# Mutating an antibody against a Lysobacter sigma factor domain

The target is an RNA polymerase sigma factor 70 region 4 type 2 domain-containing protein from Lysobacter.

Target sequence: MDADFPLPFDKRLPTPAERVWAEFLSVLDALPPTARAAFMLHDVFGATLEDVSNVLGQPPAACREQLAMARRCAHEHARRLASPTRPS

Starting antibody Fv, with heavy and light chains each numbered sequentially: VH: QVQLEQSGAEVKKPGSSVKVSCKASGPSPLFDLISWVRQAPGQGLEWMGRILLILGSKNYAQKFQGRVTFTADKSTATSYMELRSLKSEDTAVYYCAREEYINFSHIMDVWGLGTTVTVSS VL: DIVMTQSPLSLPVIPGEPASISCRSSQSLLYLDEFNLLDWYLQKPGQSPQLLIYLASERFSGVPDRFSGSGSGTDFTLTISRVEAEDVGVYYCLQVLPDPPPTFGGGTKLEIK

Co-folded model of the target and the binder:
Amino acid sequence: MDADFPLPFDKRLPTPAERVWAEFLSVLDALPPTARAAFMLHDVFGATLEDVSNVLGQPPAACREQLAMARRCAHEHARRLASPTRPS
Amino acid sequence: QVQLEQSGAEVKKPGSSVKVSCKASGPSPLFDLISWVRQAPGQGLEWMGRILLILGSKNYAQKFQGRVTFTADKSTATSYMELRSLKSEDTAVYYCAREEYINFSHIMDVWGLGTTVTVSS
Amino acid sequence: DIVMTQSPLSLPVIPGEPASISCRSSQSLLYLDEFNLLDWYLQKPGQSPQLLIYLASERFSGVPDRFSGSGSGTDFTLTISRVEAEDVGVYYCLQVLPDPPPTFGGGTKLEIK
Repeated sequence: MDADFPLPFDKRLPTPAERVWAEFLSVLDALPPTARAAFMLHDVFGATLEDVSNVLGQPPAACREQLAMARRCAHEHARRLASPTRPS
Repeated sequence: QVQLEQSGAEVKKPGSSVKVSCKASGPSPLFDLISWVRQAPGQGLEWMGRILLILGSKNYAQKFQGRVTFTADKSTATSYMELRSLKSEDTAVYYCAREEYINFSHIMDVWGLGTTVTVSS
Repeated sequence: DIVMTQSPLSLPVIPGEPASISCRSSQSLLYLDEFNLLDWYLQKPGQSPQLLIYLASERFSGVPDRFSGSGSGTDFTLTISRVEAEDVGVYYCLQVLPDPPPTFGGGTKLEIK
């Protein structure tokens, strides 16, 4: 049973949500591990910064910095992936 | 397919509490992020807060801080919204909605049918 | 909190004619210099809200192409190119910036003349 990540091979046309999810997963691979964890817990899953801090064992200020870095890094990689594959 | 089942209508007296349930179904419901949104009669939508079921992680809108509590029962994939010290102004329909992450944003793509809470003396 | 202001409050239309609904925010909704984090919802009479538009301009699955969203920063517009009777209801914008609490606009009631 899959963990609800993109299907490895599917001939049907993906829904808009499925396409965005696949693009998002490639962005996750580009993040440094600690920043990825903070981003996944907080921005993707919706955990509070306090809970992120408890899970990661880092002060809230450090988690905030990791989130800021992750958001910029994820944005830069999403722009790179979208630019090469978008027709003009 | 995610579906949200809410508990039935409630009539309450001022000063009491109400607890509304929202049961998520579908694949992996514990990873759902559930928002609570209310709507007083003839009024707009008002965000109350959210809970992440698997961690029990909660955010409350400041207006409701101190009066509302979200809880989760992970064994049944059910979240609860409890609103205390009810006033007539709390008469509303209370919705739960599932948030999904998409392109750096959250959307509320699945909504419960709403639970009517009437506060009257 | 970010204040979302919709206009008009009520919008009577003739079927087949276009309609436009405005939403303005007290702060820019442009996130990471790229994404306008503004959604549009429709609440038909007696129903739960349903998503129409996300990221200011992206139609949600199953939403007819007569619905379109535009705008950036603080000013956003939902446009219905040809209003149909089934479009009756109250339209809400919602800002969904990641750190502040999400906030709804006050709503715009679309009615058939």

All structures here, and the effects judged from their interfaces, are computed rather than measured.

## 1. What does light Y31->R + light P98->N do?

In the starting design, our first lead, light Y31 hydrogen-bonds to target R71, which light P98 only grazes. The pair is predicted to be strongly deleterious. The mutant has no reliable docked position. Arginine near target R71 could be repelled, and losing proline could loosen CDR-L3, but this mutant cannot separate the two.

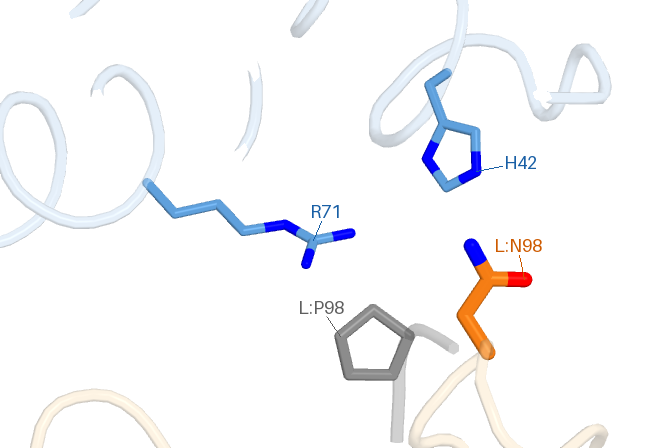
Light P98->N overlaid on the earlier pose near target H42 and R71, with the old side chain gray, the new one orange and target residues blue. Here and below, any dashes link polar atoms that lie close in one sampled model; a bond that most other predictions lack is treated as absent in the text.

## 2. How does heavy F104->N fare?

Heavy F104, in CDR-H3, rests against target F39 and A74. The prediction is a strongly deleterious effect. The antibody cannot be placed with confidence, probably because a small polar amide is a poor substitute for an aromatic ring on this nonpolar surface.

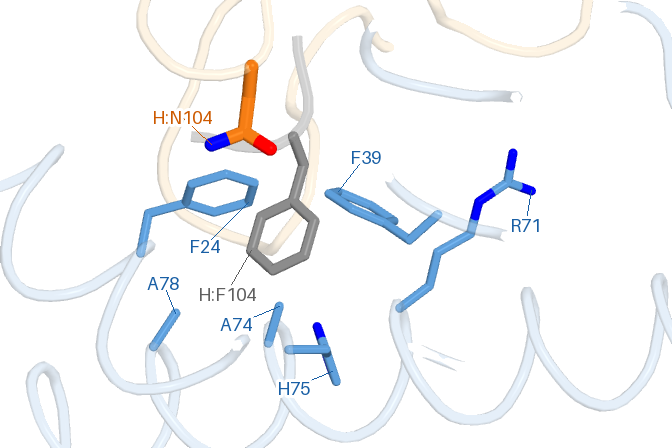
Heavy F104->N with target F24, F39, A74 and nearby residues.

## 3. What about light Y31->R alone?

This removes the tyrosine that hydrogen-bonds to target R71. It is predicted to be neutral and is not kept. The arginine forms a salt bridge with target D43 but lies near the like-charged target R71, so attraction and repulsion may cancel. The first mutant's loss therefore likely stems from light P98->N or from the combination.

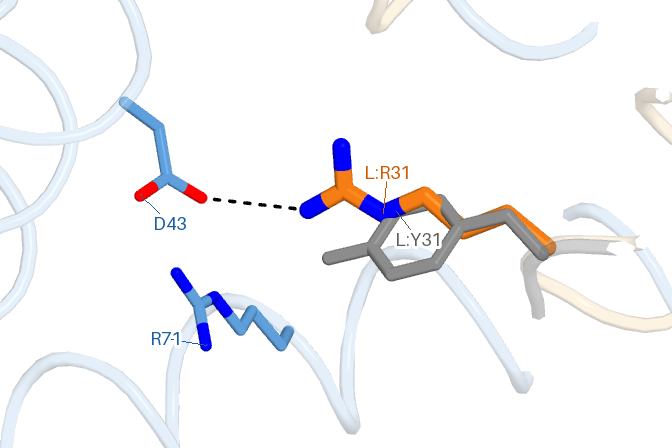
Light Y31->R with target D43 and R71, the old binder overlaid on the new pose.

## 4. What follows from heavy L52->Y + heavy F104->S?

Heavy L52, in CDR-H2, lies against target F45 and A47, and heavy F104 against target F39 and A74. Together the mutations are predicted to be severely deleterious. No dependable complex emerges. Losing the heavy F104 ring could suffice, as in mutant 2, so the tyrosine's own effect is unknown.

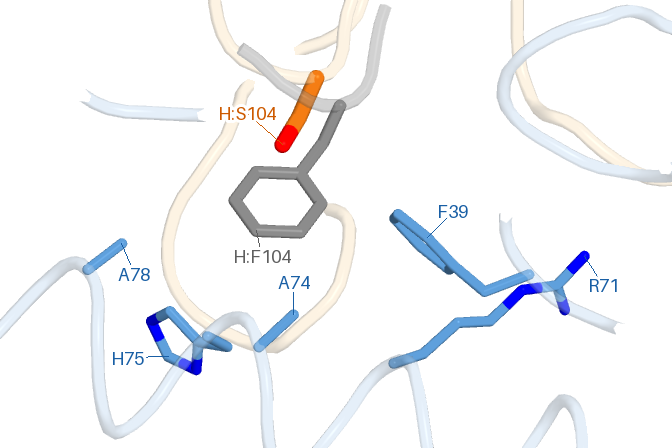
Heavy F104->S overlaid on the earlier pose near target F39, R71 and A74.

## 5. What is the effect of heavy F31->V?

Heavy F31, in CDR-H1, just brushes target F45. A neutral effect is predicted, and the current lead stays. Valine makes no lasting contact with the target, suggesting that the ring contributes little in this design.

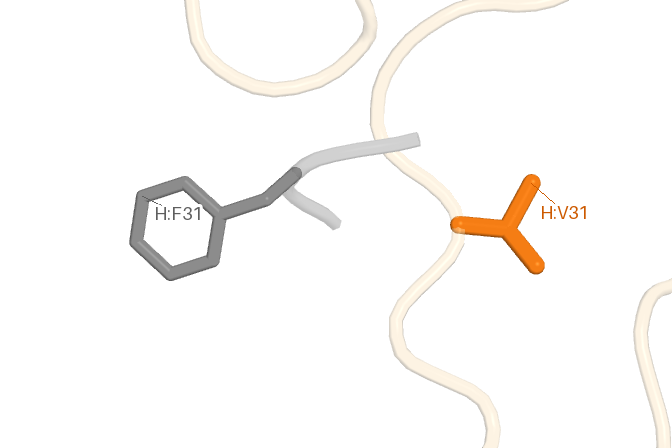
Heavy F31->V, the old binder overlaid on the new pose, with no target residue close enough to draw.

## 6. How does heavy S105->T compare?

Heavy S105 sits in CDR-H3 without consistently touching the target. The mutation is predicted to be beneficial, and this mutant becomes the current lead. Threonine makes no consistent contact either, so contacts do not explain the gain. Its branched side chain might steady the loop.

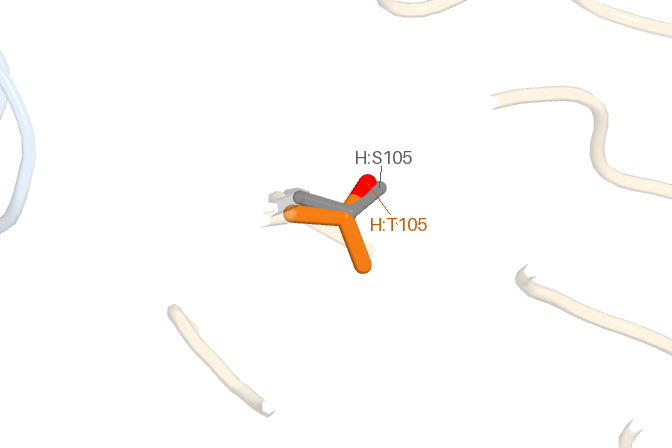
Heavy S105->T, the old binder overlaid on the new pose, with no target residue close enough to draw.

## 7. What comes of heavy F104->L + light Y31->R?

In the current lead, heavy F104 nestles among target V20, W21, F24 and A74, while light Y31 skims target D43 and R71. The prediction for this pair is strongly deleterious. Its docking is unresolved. Since light Y31->R was neutral in the earlier lead, leucine is the likelier cause, hinting that this site needs a broad, flat ring as well as hydrophobicity.

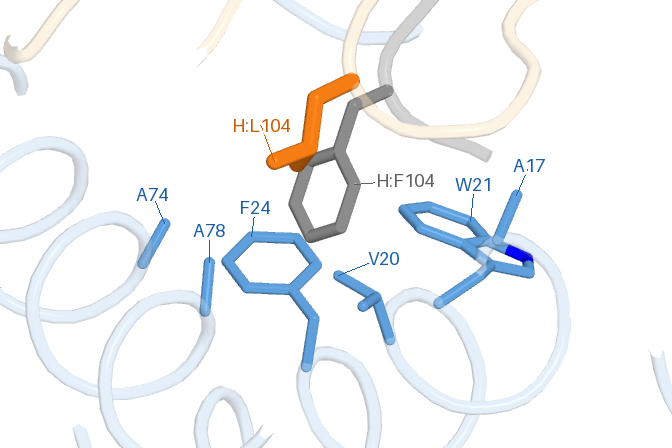
Heavy F104->L with target V20, W21, F24, A74 and nearby residues.

## 8. What happens with heavy N103->P?

Heavy N103, in CDR-H3, leans on target A17 and E18. The swap is predicted to be neutral and is set aside. Proline instead meets target V20, W21 and F24. Heavy Y101 gains target F24 but loses W21 and D43, and heavy F104 loses target V20. Despite small additions elsewhere, the loop seems mostly to trade one set of contacts for another.

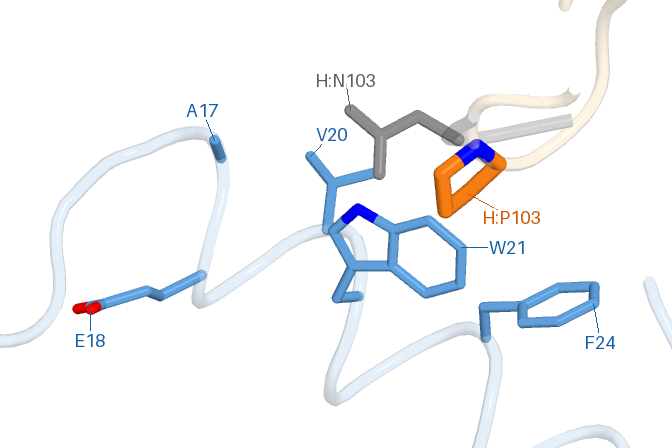
Heavy N103->P with target A17, E18, V20, W21 and F24.

## 9. What does light E34->V change?

Light E34, in CDR-L1, has only glancing contact with target P16, A78 and A82. Valine here is predicted to be beneficial and joins the current lead. It settles against target A78, a nonpolar spot that plausibly suits it better than a charged carboxylate. Heavy F31 and H106 also gain packing against target F45 and V44, respectively, and light Y31 hydrogen-bonds to target D43, which heavy Y101 leaves.

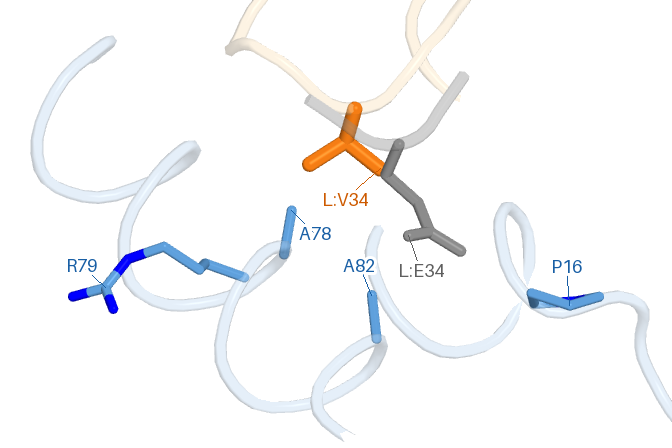
Light E34->V with target P16, A78, R79 and A82.

## 10. How does heavy H106->I turn out?

Heavy H106, in CDR-H3, presses against target V44 and hydrogen-bonds to its backbone. Replacing it is predicted to be highly deleterious. Isoleucine loses hold of the target, and contacts from heavy L52 to target A47 and light F35 to target A17 disappear too. Its side chain cannot hydrogen-bond, which probably removes an anchor.

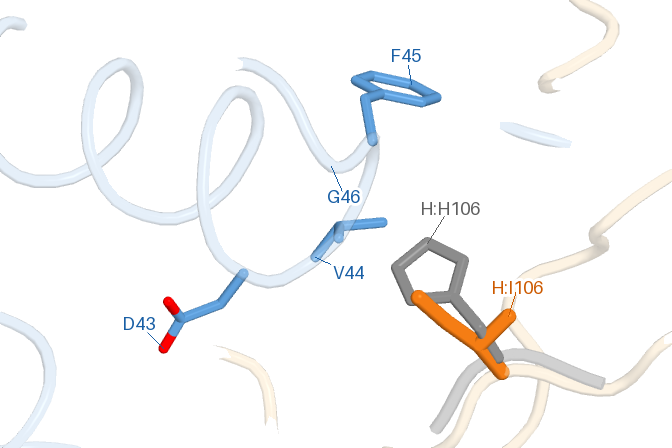
Heavy H106->I with target D43, V44, F45 and G46.

## 11. And light L32->P?

Light L32, in CDR-L1, spans target R71, A74 and H75, and its backbone hydrogen-bonds to target H75. Proline is predicted to be deleterious. It retains only the packing against target H75, which light D33 loses, while other contacts reshuffle. Proline's shorter reach and missing backbone NH are plausible causes.

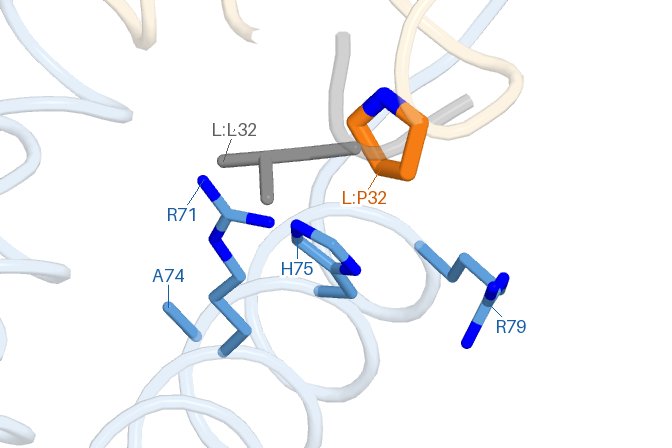
Light L32->P with target R71, A74, H75 and R79.

## 12. What does heavy L33->F do?

Heavy L33, in CDR-H1, sits against target G46. The mutant is predicted to suffer a strongly deleterious effect. Phenylalanine contacts target F45 instead, heavy L52 and S57 both lose target A47, and heavy S57 loses its hydrogen bond to the target T48 backbone. The larger ring may wedge CDR-H2 away from this target loop.

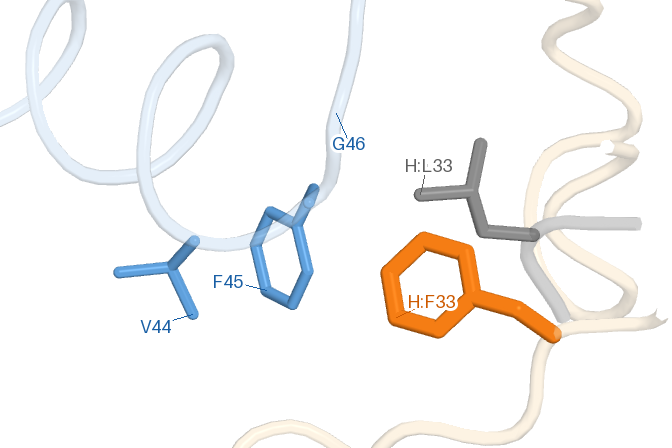
Heavy L33->F with target V44, F45 and G46.

## 13. How does heavy Y101->W fare?

Heavy Y101, in CDR-H3, lies against target W21 and V44. The change is predicted to be deleterious. Tryptophan keeps both partners and adds target D43, so the contacts offer no clear explanation. The bulkier ring may simply fit less comfortably.

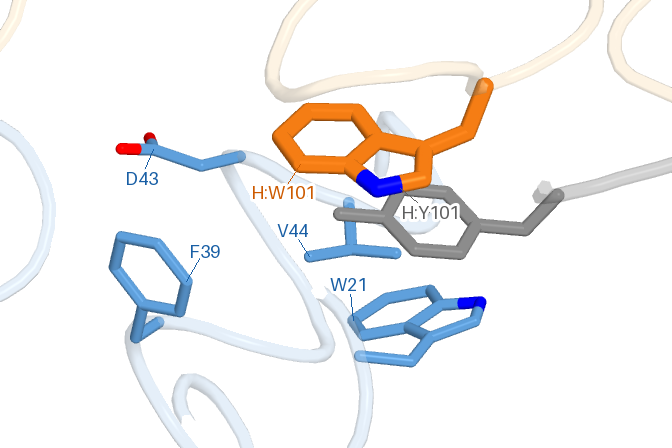
Heavy Y101->W with target W21, F39, D43 and V44.

## 14. What follows from heavy N103->G + light V96->T?

Heavy N103 rests on target A17 and E18, while light V96, in CDR-L3, has no regular target partner. A deleterious effect is predicted for the pair. Glycine only skims target V20, W21 and F24, and threonine stays out of contact. Heavy F104 shifts from target W21 and A74 to E23 and V27. Glycine may make CDR-H3 too flexible, though neither mutation is tested alone.

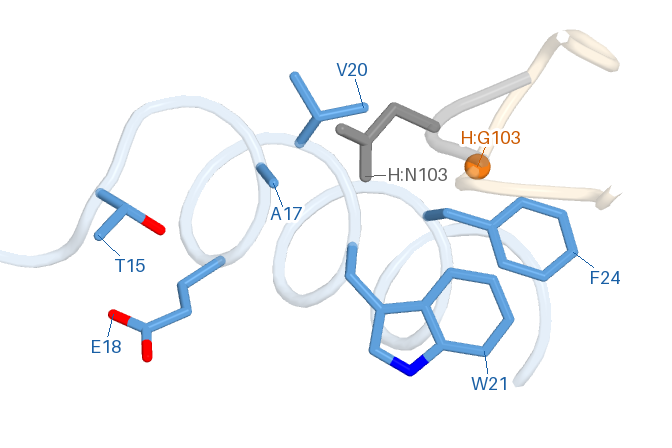
Heavy N103->G with target A17, E18, V20, W21, F24 and T15.

## 15. What about heavy N59->R + light D99->F?

Heavy N59, in CDR-H2, grazes target T48, and light D99, in CDR-L3, forms a salt bridge with target R71. This combination is predicted to be strongly deleterious. Arginine makes only faint contact with target H42, A47 and T48, and phenylalanine finds no stable partner. The lost salt bridge is the likeliest cause, but the arginine could contribute.

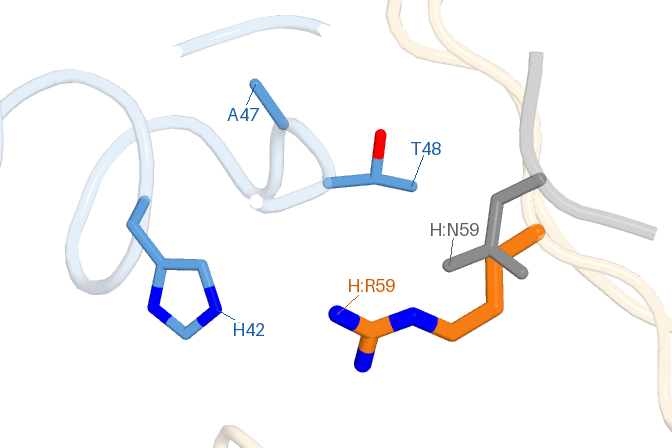
Heavy N59->R with target H42, A47 and T48.

## 16. What comes of heavy G56->E + heavy N103->P?

Heavy G56, in CDR-H2, makes no sustained target contact, and heavy N103 lies against target A17 and E18. The pair is predicted to be beneficial, and both mutations enter the current lead. Glutamate just reaches target D51, while proline fits against target W21 and F24. Heavy Y101 gains target F24, both it and heavy F104 give up target W21, and light F35 moves from target A17 to L81.

Proline may stiffen the loop against these aromatic rings, yet alone it was neutral in an earlier lead. The gain could come from glutamate, from the pairing or from proline working with light V34. A faint contact between two acids does not explain it.

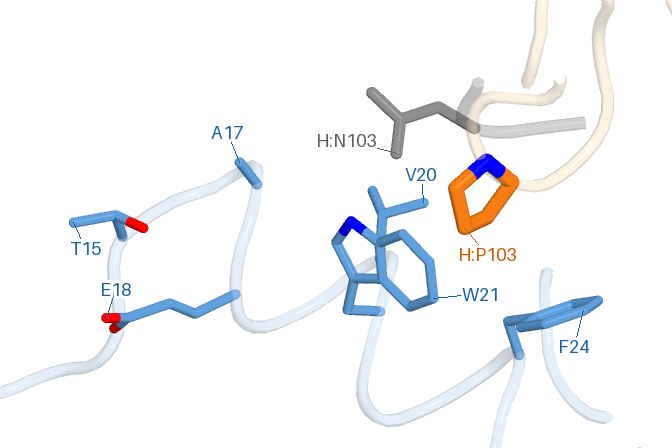
Heavy N103->P with target W21, F24, A17, E18 and nearby residues.

## What does this target want from a binder?

The best design overall carries heavy G56->E + heavy N103->P + heavy S105->T + light E34->V. Its interface is confidently modelled, and it is predicted to be a large improvement on the start.

Final sequences: VH: QVQLEQSGAEVKKPGSSVKVSCKASGPSPLFDLISWVRQAPGQGLEWMGRILLILESKNYAQKFQGRVTFTADKSTATSYMELRSLKSEDTAVYYCAREEYIPFTHIMDVWGLGTTVTVSS VL: DIVMTQSPLSLPVIPGEPASISCRSSQSLLYLDVFNLLDWYLQKPGQSPQLLIYLASERFSGVPDRFSGSGSGTDFTLTISRVEAEDVGVYYCLQVLPDPPPTFGGGTKLEIK

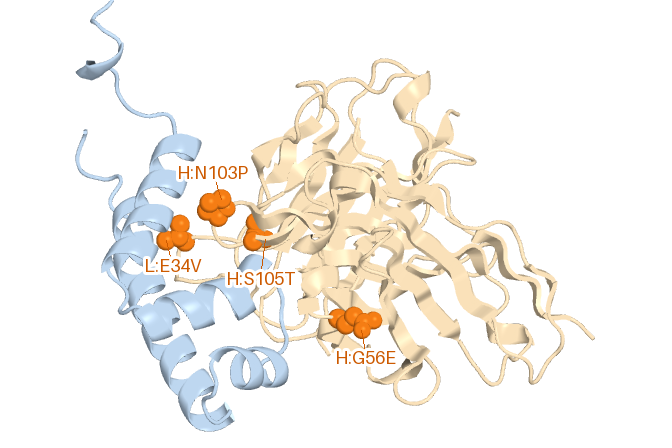
The final complex, with the target pale blue, the binder pale orange and the mutated side chains as orange spheres.

The predictions favor nonpolar rings in CDR-H3 against target V20, W21 and F24: phenylalanine at heavy 104, tyrosine rather than tryptophan at heavy 101, and proline at heavy 103 when accompanied by the other retained mutations. Threonine is preferred to serine at heavy 105, apparently for an indirect reason.

Along target V44 to D51, they favor a close fit with backbone hydrogen bonds. Heavy H106 bonds to target V44, and leucine at heavy 33 appears to leave room for heavy L52 and S57 to reach target A47, with the serine also bonding to target T48 and D51.

Along the target helix from R71 to L81, they favor nonpolar side chains at light 32 and 34, supported by light F35. Acids sit opposite the arginines, with light D99 at target R71 and light D33 at target R79, although neither is tested alone.

The predictions argue against non-aromatic residues at heavy 104, losing the hydrogen bond at heavy 106, extra bulk at heavy 33 or 101, and proline at light 32. Replacing light P98 or D99 also looks risky, though that evidence comes only from double mutants.